Side-chain swaps in a nanobody against a spotted fever group acyltransferase

This helical site mixes nonpolar side chains with amides, acids and bases, so a binder must cover greasy surface without stranding the polar groups beside it. The target is acyl-[acyl-carrier-protein]--UDP-N-acetylglucosamine O-acyltransferase from the spotted fever group, possibly just one domain of it. All structures and outcomes here come from computation, and none has been measured.

Target sequence: MKVYDSVKCNVVFGSAISNIQLGNLEEAEKNIQMMEDMFNQNLVDQTDIATIYYAKAKLFNIQGKNYEALRRIDDTINACIENGMKPQDLFLTGSYFIKLDVLNNLKKHQEALSLLE

Starting nanobody: QVQLVESGGGLVQAGASLRLSCAASGSIKDGYIIREGWYRQAPGKQRELVAAIRTGGGSTNYADSVKGRFTISRDRAKNMVYLQMNSLKPEDTAVYYCNFVFREDGKRENSWGQGTQVTVSS

A model of the two together, with the target as the first chain:
């Protein structure tokens, strides 16, 4: 039935991001759960874990759950790097921007400035 | 937890082929696999890397002594990792171990199988 489906996972990811932007947070949670279910059933590439962590981080960020967002964006960055992404990749760059926003929300400005080293 | 069980070892003559299998079971709570690999340990020697395959990009790495003869592969749907060993030499005699490197709850972890004996007679 479902041998692969990184394309489907990416479509569900897009839905999660759109729902977050629209404030449909319950639907975003359902989208993220679907992605997790696909990942846990080995229906998608292991590298898709980064998109799942990213969506969770964005959801926590918009909810004002800054420590949870920080944990998940760190998970995102680690997964991206361990999957071979380079600093110029837009997804990794975007992840660093989310981390900067979360650190500023936590009043961790010195840590945020050091992130660009 | 990830548990690994190897199979497919045995006694063969030089020049023969063997295929090792590694069955993975259990689950990774809040994490992902980074790398799957095979190591070996001959009597009186240190454990050495034989072959590894990275989750991201699928790149492979082989010990110089096995390049061109051994092939690592995986089947994600079956949670299996394989080592195809061709043109076996007596120097390949060792206990072969499956290894997974993964993250769980933010931390890097290792899991090892119990090993399978490969003996290559001249």
């Amino acid at each position: 039935m479902k041998v692969y489906d990184s394309v489907k996972c990416n479509v569900v990811f897009g839905s999660a991001i759109s729902n977050i932007q629209l404030g449909n947070l319950e639907e975003a949670e359902k989208n993220i759960q679907m992605m997790e279910d696909m990942f846990n059933q080995n229906l998608v590439d292991q590298t898709d874990i980064a998109t799942i962590y990213y969506a969770k981080a964005k959801l926590f960020n918009i909810q004002g759950k800054n420590y949870e967002a920080l944990r998940r964006i760190d998970d995102t960055i680690n997964a991206c790097i361990e999957n071979g992404m380079k600093p110029q990749d837009l997804f990794l760059t975007g992840s660093y921007f989310i981390k900067l926003d979360v650190l500023n929300n936590l009043k961790k400005h010195q840590e945020a400035l050091s992130l660009l080293e | 937890q990830v548990q690994l069980v190897e199979s497919g070892g045995g006694l063969v003559q030089a020049g023969a082929s063997l295929r090792l299998s590694c069955a993975a079971s259990g689950s990774i709570k809040d994490g992902y696999i980074i790398r799957e690999g095979w190591y070996r340990q001959a009597p009186g020697k240190q454990r050495e890397l034989v072959a590894a395959i990275r989750t991201g990009g699928g790149s492979t790495n082989y010990a110089d002594s096995v390049k061109g003869r051994f092939t690592i592969s995986r089947d994600r749907a079956k949670n299996m990792v394989y080592l195809q060993m061709n043109s076996l030499k007596p120097e390949d005699t060792a206990v072969y171990y499956c290894n997974f490197v993964f993250r769980e709850d933010g931390k890097r972890e290792n899991s090892w199988g119990q090993g399978t004996q490969v003996t290559v007679s001249s």

Numbering runs sequentially along each chain, with no antibody scheme. Each variant is built on the running best and compared with it. Swapped residues belong to the binder, and the partners they touch belong to the target.

1. D30F/G106S. In CDR1, Asp30 hydrogen-bonds to the target's Tyr53 and pairs with Arg71 and Arg72, but lies near the like-charged Asp75. Gly106 in CDR3 only grazes Arg71 and Asp75. The variant ranks higher and becomes the running best. In a shifted pose, Phe30 rests against Glu36, Phe39, Ile49, Ile52 and Tyr53, while Ser106 hydrogen-bonds to Asp75. Burying a ring in this largely nonpolar patch plausibly outweighs the lost salt bridges, though either swap could contribute.

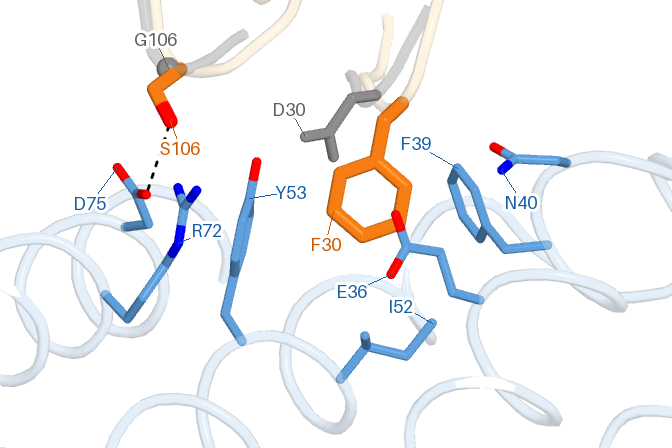
D30F/G106S with the old binder laid onto the new pose, showing old side chains in gray, new ones in orange and target residues, including Phe39, Tyr53 and Asp75, in blue. Each close-up shows one of several predicted models, with close polar atoms joined by dashes; the text counts only contacts that most of the models share.

2. I34Y/G56L. Ile34 in CDR1 leans on the target's Glu82, and Gly56 in CDR2 skims Glu82, Asn83 and Gly84. The predicted loss is large, and the binder can no longer be placed reliably. Both swaps add bulk near Glu82, so crowding is possible.

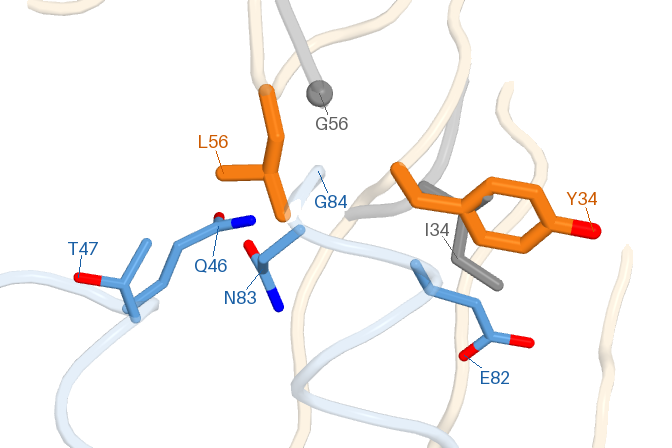
I34Y/G56L laid onto the earlier design's pose, near the target's Gln46, Glu82 and Asn83.

3. Y32G/I33L. In CDR1, Tyr32 lies against the target's Gln46, Ile49, Ala79 and Glu82, hydrogen-bonding to Glu82 and the Ala79 backbone. The backbone of Ile33 bonds to Gln46. This variant ranks far lower, with no dependable pose. Losing both ring and hydroxyl at 32 is the likelier cause, but the swaps are not separated.

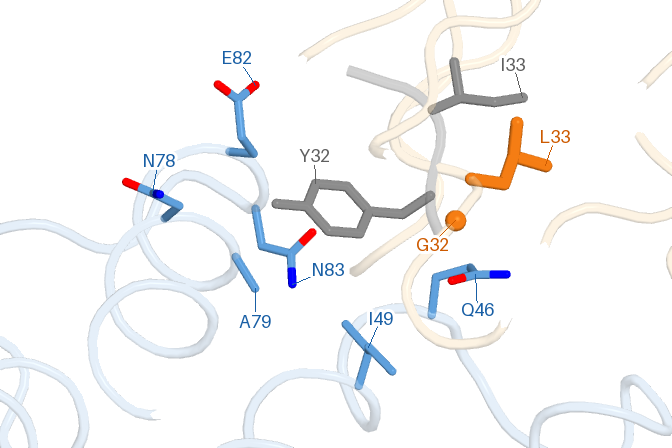
Y32G/I33L beside the target's Gln46, Ile49, Ala79 and Glu82.

4. F30Q/R103Y. Phe30 covers the target's patch around Phe39, and Arg103 in CDR3 forms a salt bridge with Glu82. The modelled interface deteriorates sharply, leaving the binding mode uncertain. Glutamine probably suits the nonpolar patch poorly, and tyrosine cannot supply arginine's charge.

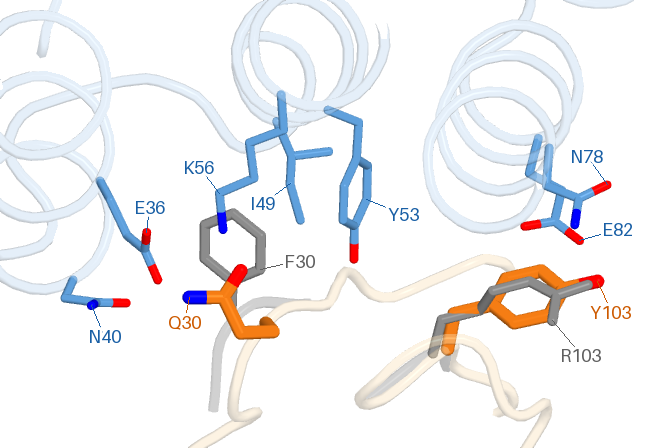
F30Q/R103Y laid onto the earlier design's pose, with the target's Ile49, Tyr53 and Glu82.

5. F30Y/R103N. The same Phe30 packing and Arg103 salt bridge are in play. The pair underperforms badly in silico and finds no convincing placement. Tyrosine retains the ring, which casts suspicion on the lost charge at 103, although its hydroxyl might also be awkward to bury.

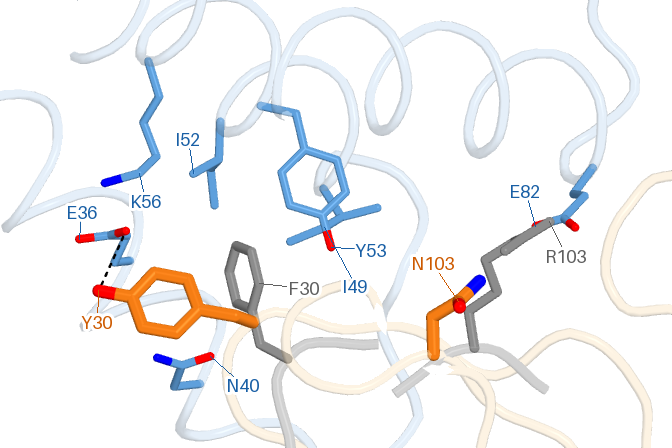
F30Y/R103N near the target's Ile49, Ile52, Tyr53 and Glu82.

6. T55W/G56T. Both CDR2 residues make only glancing contact with the target, Thr55 with Gln46, Glu82 and Asn83, and Gly56 around Asn83. The result is a predicted gain, and both swaps are carried forward. Trp55 stacks against Gln46 and hydrogen-bonds to it, while Thr56 meets Thr47 and Asn83 and bonds to the latter. Side chains offering both surface and a hydrogen-bonding group seem well matched to these amides.

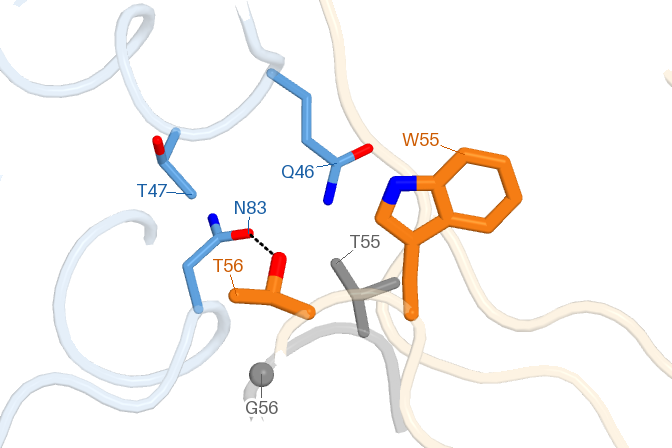
T55W/G56T with the old binder laid onto the new pose, beside the target's Gln46, Thr47 and Asn83.

7. R54K/R103H. Arg54 in CDR2 hydrogen-bonds to the backbone of the target's Glu82. Arg103 pairs with that residue's carboxylate and also touches Asn78. The variant ranks much lower, and its pose is unresolved. Lysine lacks arginine's spread of donors and histidine is shorter and mostly neutral, so either could loosen the hold on Glu82.

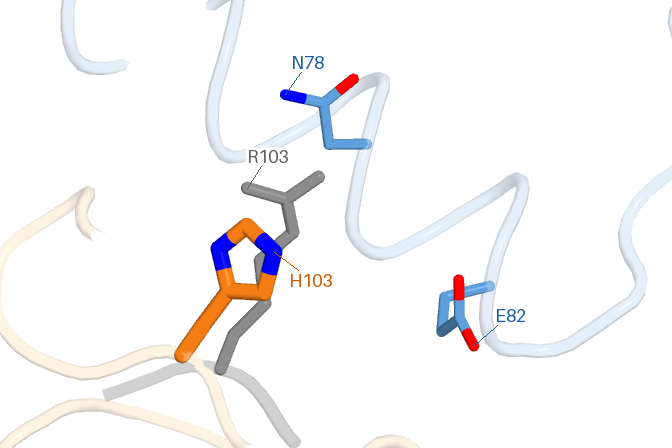
R103H beside the target's Asn78 and Glu82.

8. G31P/I34S. Gly31 in CDR1 brushes the target's Phe39 and Ile49, and Ile34 rests on Glu82. A steep predicted loss follows, without a trustworthy complex. Proline may distort the loop between the binder's Phe30 and Tyr32, while serine offers less packing surface.

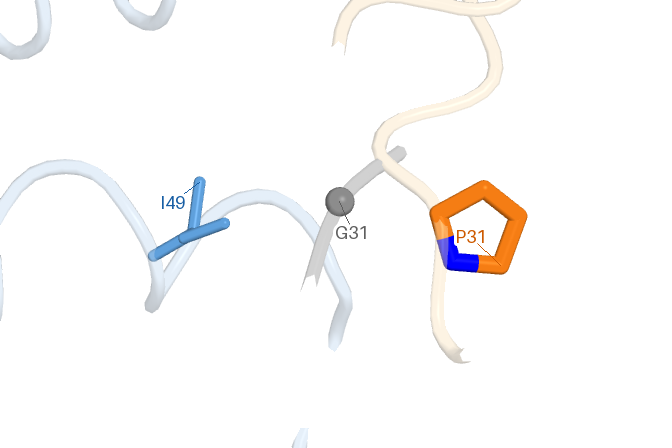
G31P laid onto the earlier design's pose, next to the target's Ile49.

9. G31Y/R54L. Gly31 sits lightly by the target's Ile49, and Arg54 reaches the Glu82 backbone. The design falls far down the ranking and has no clear docking position. Leucine's side chain cannot donate a hydrogen bond, and position 31 may lack room for a ring.

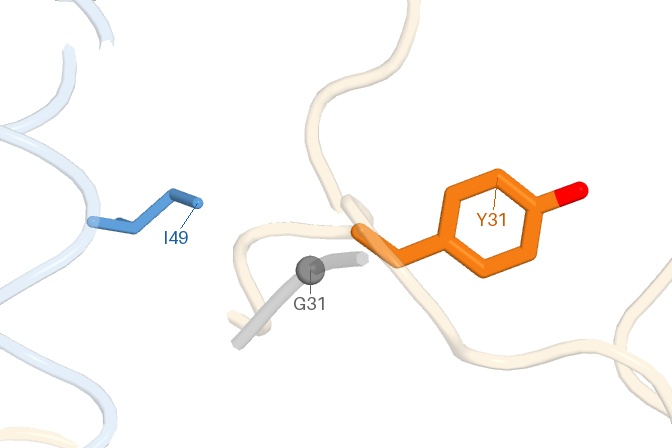
G31Y next to the target's Ile49.

10. R54H/R108N. Both arginines engage the target's Glu82, Arg54 through its backbone and Arg108, in CDR3, by a salt bridge. The modelled interface deteriorates severely, and no pose is secure. Removing positive charge from around this acid is a plausible cause.

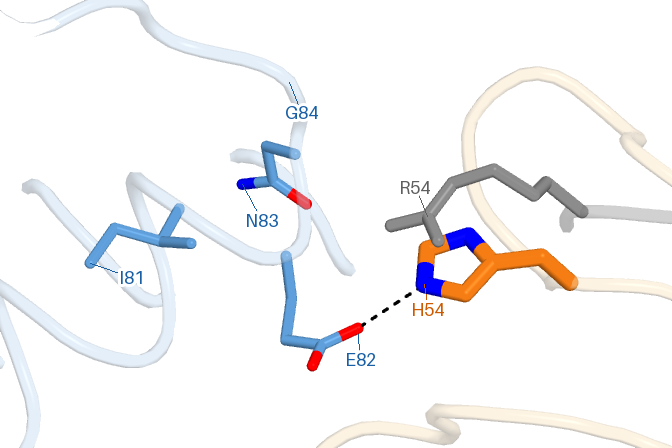
R54H near the target's Ile81, Glu82, Asn83 and Gly84.

11. F30M/Y32R. These CDR1 rings together cover the target from Phe39 and Ile49 across to Ala79 and Glu82. The variant underperforms by a wide margin, with its placement in doubt. Flexible chains probably replace flat rings poorly, even though arginine could in principle pair with Glu82.

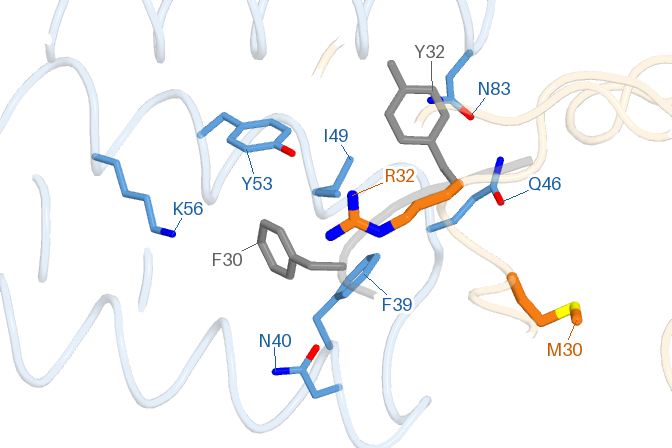
F30M/Y32R laid onto the earlier design's pose, with the target's Phe39, Gln46, Ile49 and Tyr53.

12. E104D/R108K. In CDR3, Glu104 has no lasting contact with the target, and Arg108 pairs with Glu82. This variant outperforms the running best in silico and replaces it. Asp104 still has no steady partner, Lys108 only grazes Glu82, and the binder's Arg103 loses its packing there. The binder's Asp105, however, picks up a hydrogen bond to the target's Tyr53 and salt bridges with Arg71 and Arg72. The loop may have resettled, but the contacts do not establish the cause.

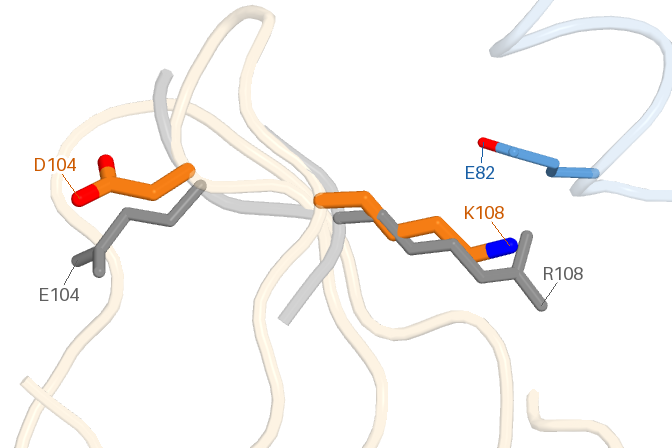
E104D/R108K with the target's Glu82.

13. I34T/D105W. Ile34 touches the target's Glu82, while Asp105 engages Tyr53, Arg71 and Arg72 close to Asp75. The predicted loss is heavy, and no credible pose emerges. Tryptophan may be too large for this charged cluster, and threonine may pack less well than isoleucine.

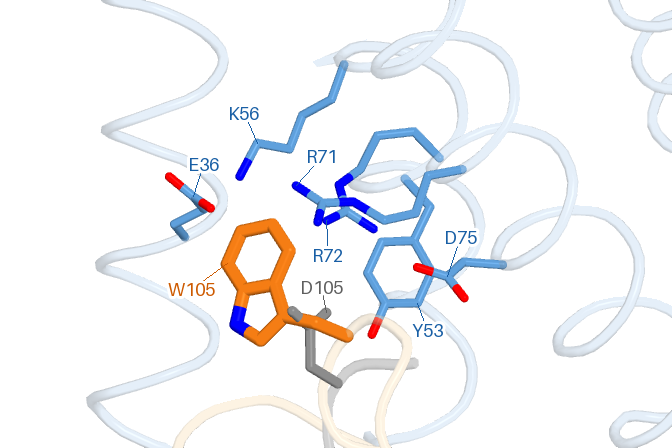
D105W among the target's Tyr53, Lys56, Arg71, Arg72 and Asp75.

14. K29R/T56P. Lys29 in CDR1 skims the target's Asn40, and Thr56 now hydrogen-bonds to both Gln46 and Asn83. The variant ranks lower. Arg29 remains peripheral, and Pro56 touches Thr47 and Asn83 without bonding to them. The binder's Arg54 and Trp55 also lose their hydrogen bonds, suggesting that proline, which has no donor, unsettles CDR2.

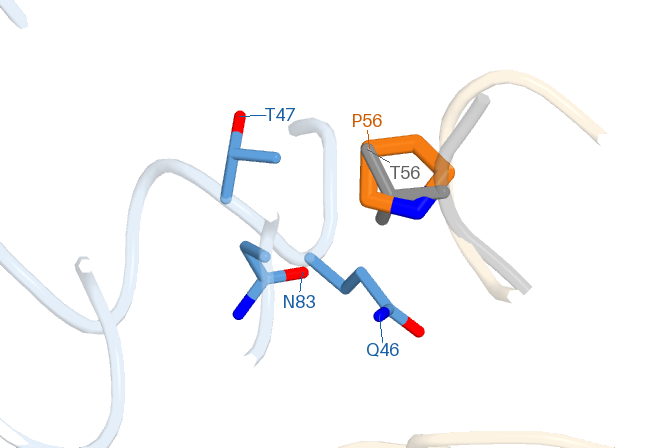
T56P beside the target's Gln46, Thr47 and Asn83.

15. I33V/D105Y. Ile33 bonds through its backbone to the target's Gln46, and Asp105 pairs with Arg71 and Arg72. The modelled interface deteriorates greatly. Val33 keeps the backbone bond, and Tyr105 lies against Tyr53, Arg72 and Asp75 while hydrogen-bonding to Lys56. Yet the salt bridges are gone, as are the bonds from the binder's Ser106 to Arg71 and Asp75, so the ring may displace its neighbor.

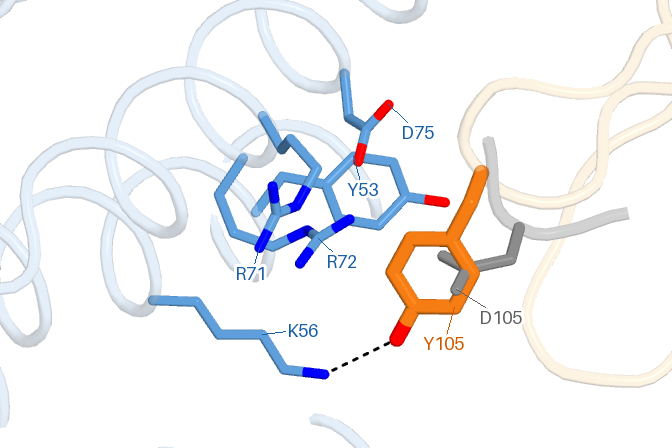
D105Y among the target's Tyr53, Lys56, Arg71, Arg72 and Asp75.

16. G31Y/Y32W. Gly31 brushes the target's Phe39 and Ile49, while Tyr32 packs and hydrogen-bonds around Ala79 and Glu82. The pair ranks far lower, with no settled binding mode. Added bulk may overfill the space, and tryptophan lacks tyrosine's hydroxyl.

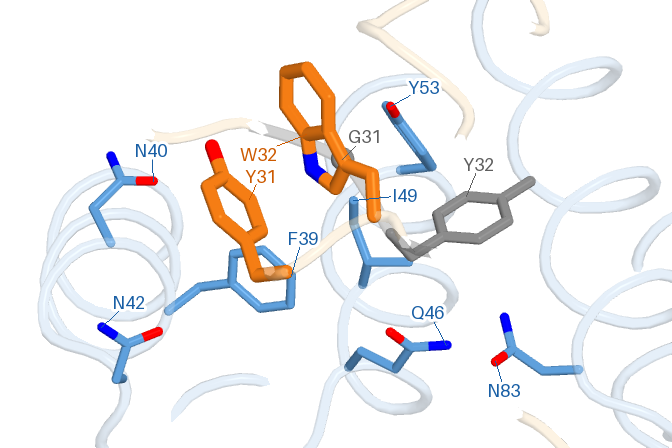
G31Y/Y32W laid onto the earlier design's pose, with the target's Phe39, Gln46, Ile49 and Tyr53.

17. I34Y/S106A. Ile34 leans on the target's Glu82, and Ser106 hydrogen-bonds to Arg71 and Asp75. A large predicted loss results, and the pose is unreliable. Alanine removes the hydroxyl, but I34Y also appears in variant 2 and could be responsible here.

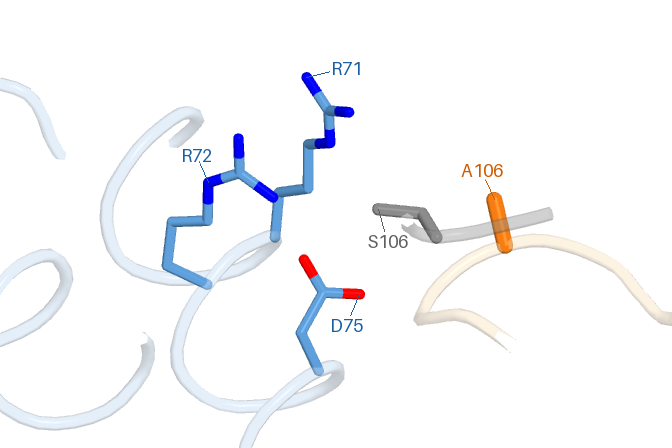
S106A laid onto the earlier design's pose, by the target's Arg71, Arg72 and Asp75.

18. I33V/D105S. Ile33 supplies the backbone bond to the target's Gln46, and Asp105 reaches Tyr53, Arg71 and Arg72. The ranking is essentially unchanged, so the running best stays. Val33 preserves its bond, Ser105 finds no steady partner, and the binder's Ser106 loses Arg71 but keeps Asp75. Since variant 15 shares I33V, its loss points to Tyr105. The salt bridges at 105 appear dispensable, perhaps because repulsion from Asp75 offsets them.

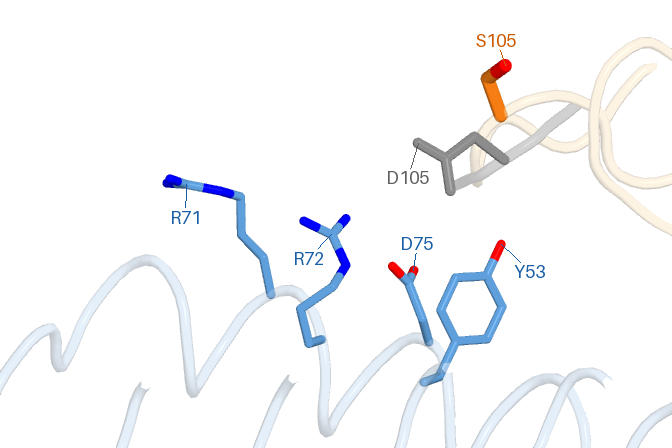
D105S near the target's Tyr53, Arg71, Arg72 and Asp75.

The overall best is variant 12, carrying D30F/T55W/G56T/E104D/G106S/R108K. It ranks far higher than the start, and its interface is predicted with confidence.

Final nanobody: QVQLVESGGGLVQAGASLRLSCAASGSIKFGYIIREGWYRQAPGKQRELVAAIRWTGGSTNYADSVKGRFTISRDRAKNMVYLQMNSLKPEDTAVYYCNFVFRDDSKKENSWGQGTQVTVSS

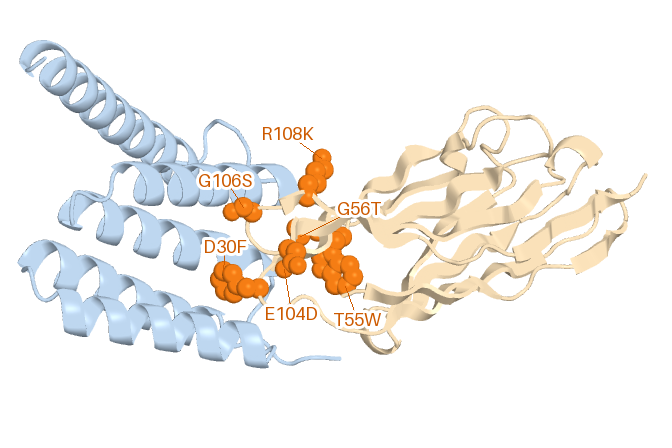
The whole final complex, with the target in pale blue, the binder in pale orange and side chains that differ from the start as orange spheres.

For this target, the predictions favor a CDR1 with phenylalanine at 30 over the target's Phe39, Ile49, Ile52 and Tyr53, and tyrosine at 32 reaching Ala79 and Glu82. They favor keeping the binder's Gly31 and Ile34, while position 33 works through its backbone and appears to accept valine. Around the target's Glu82 they favor arginines at 54 and 103, with lysine acceptable at 108. The target's Gln46 and Asn83 suit side chains that both pack and hydrogen-bond, here Trp55 and Thr56. Near its Arg71 and Asp75, small polar residues fare best: aspartate or serine at 105 and serine at 106.

The predictions argue against large rings at binder positions 31, 34 and 105, proline at 31 or 56, and replacing Phe30, Tyr32, Arg54 or Arg103. Because every variant carries paired swaps, most of these single-position preferences remain inferences.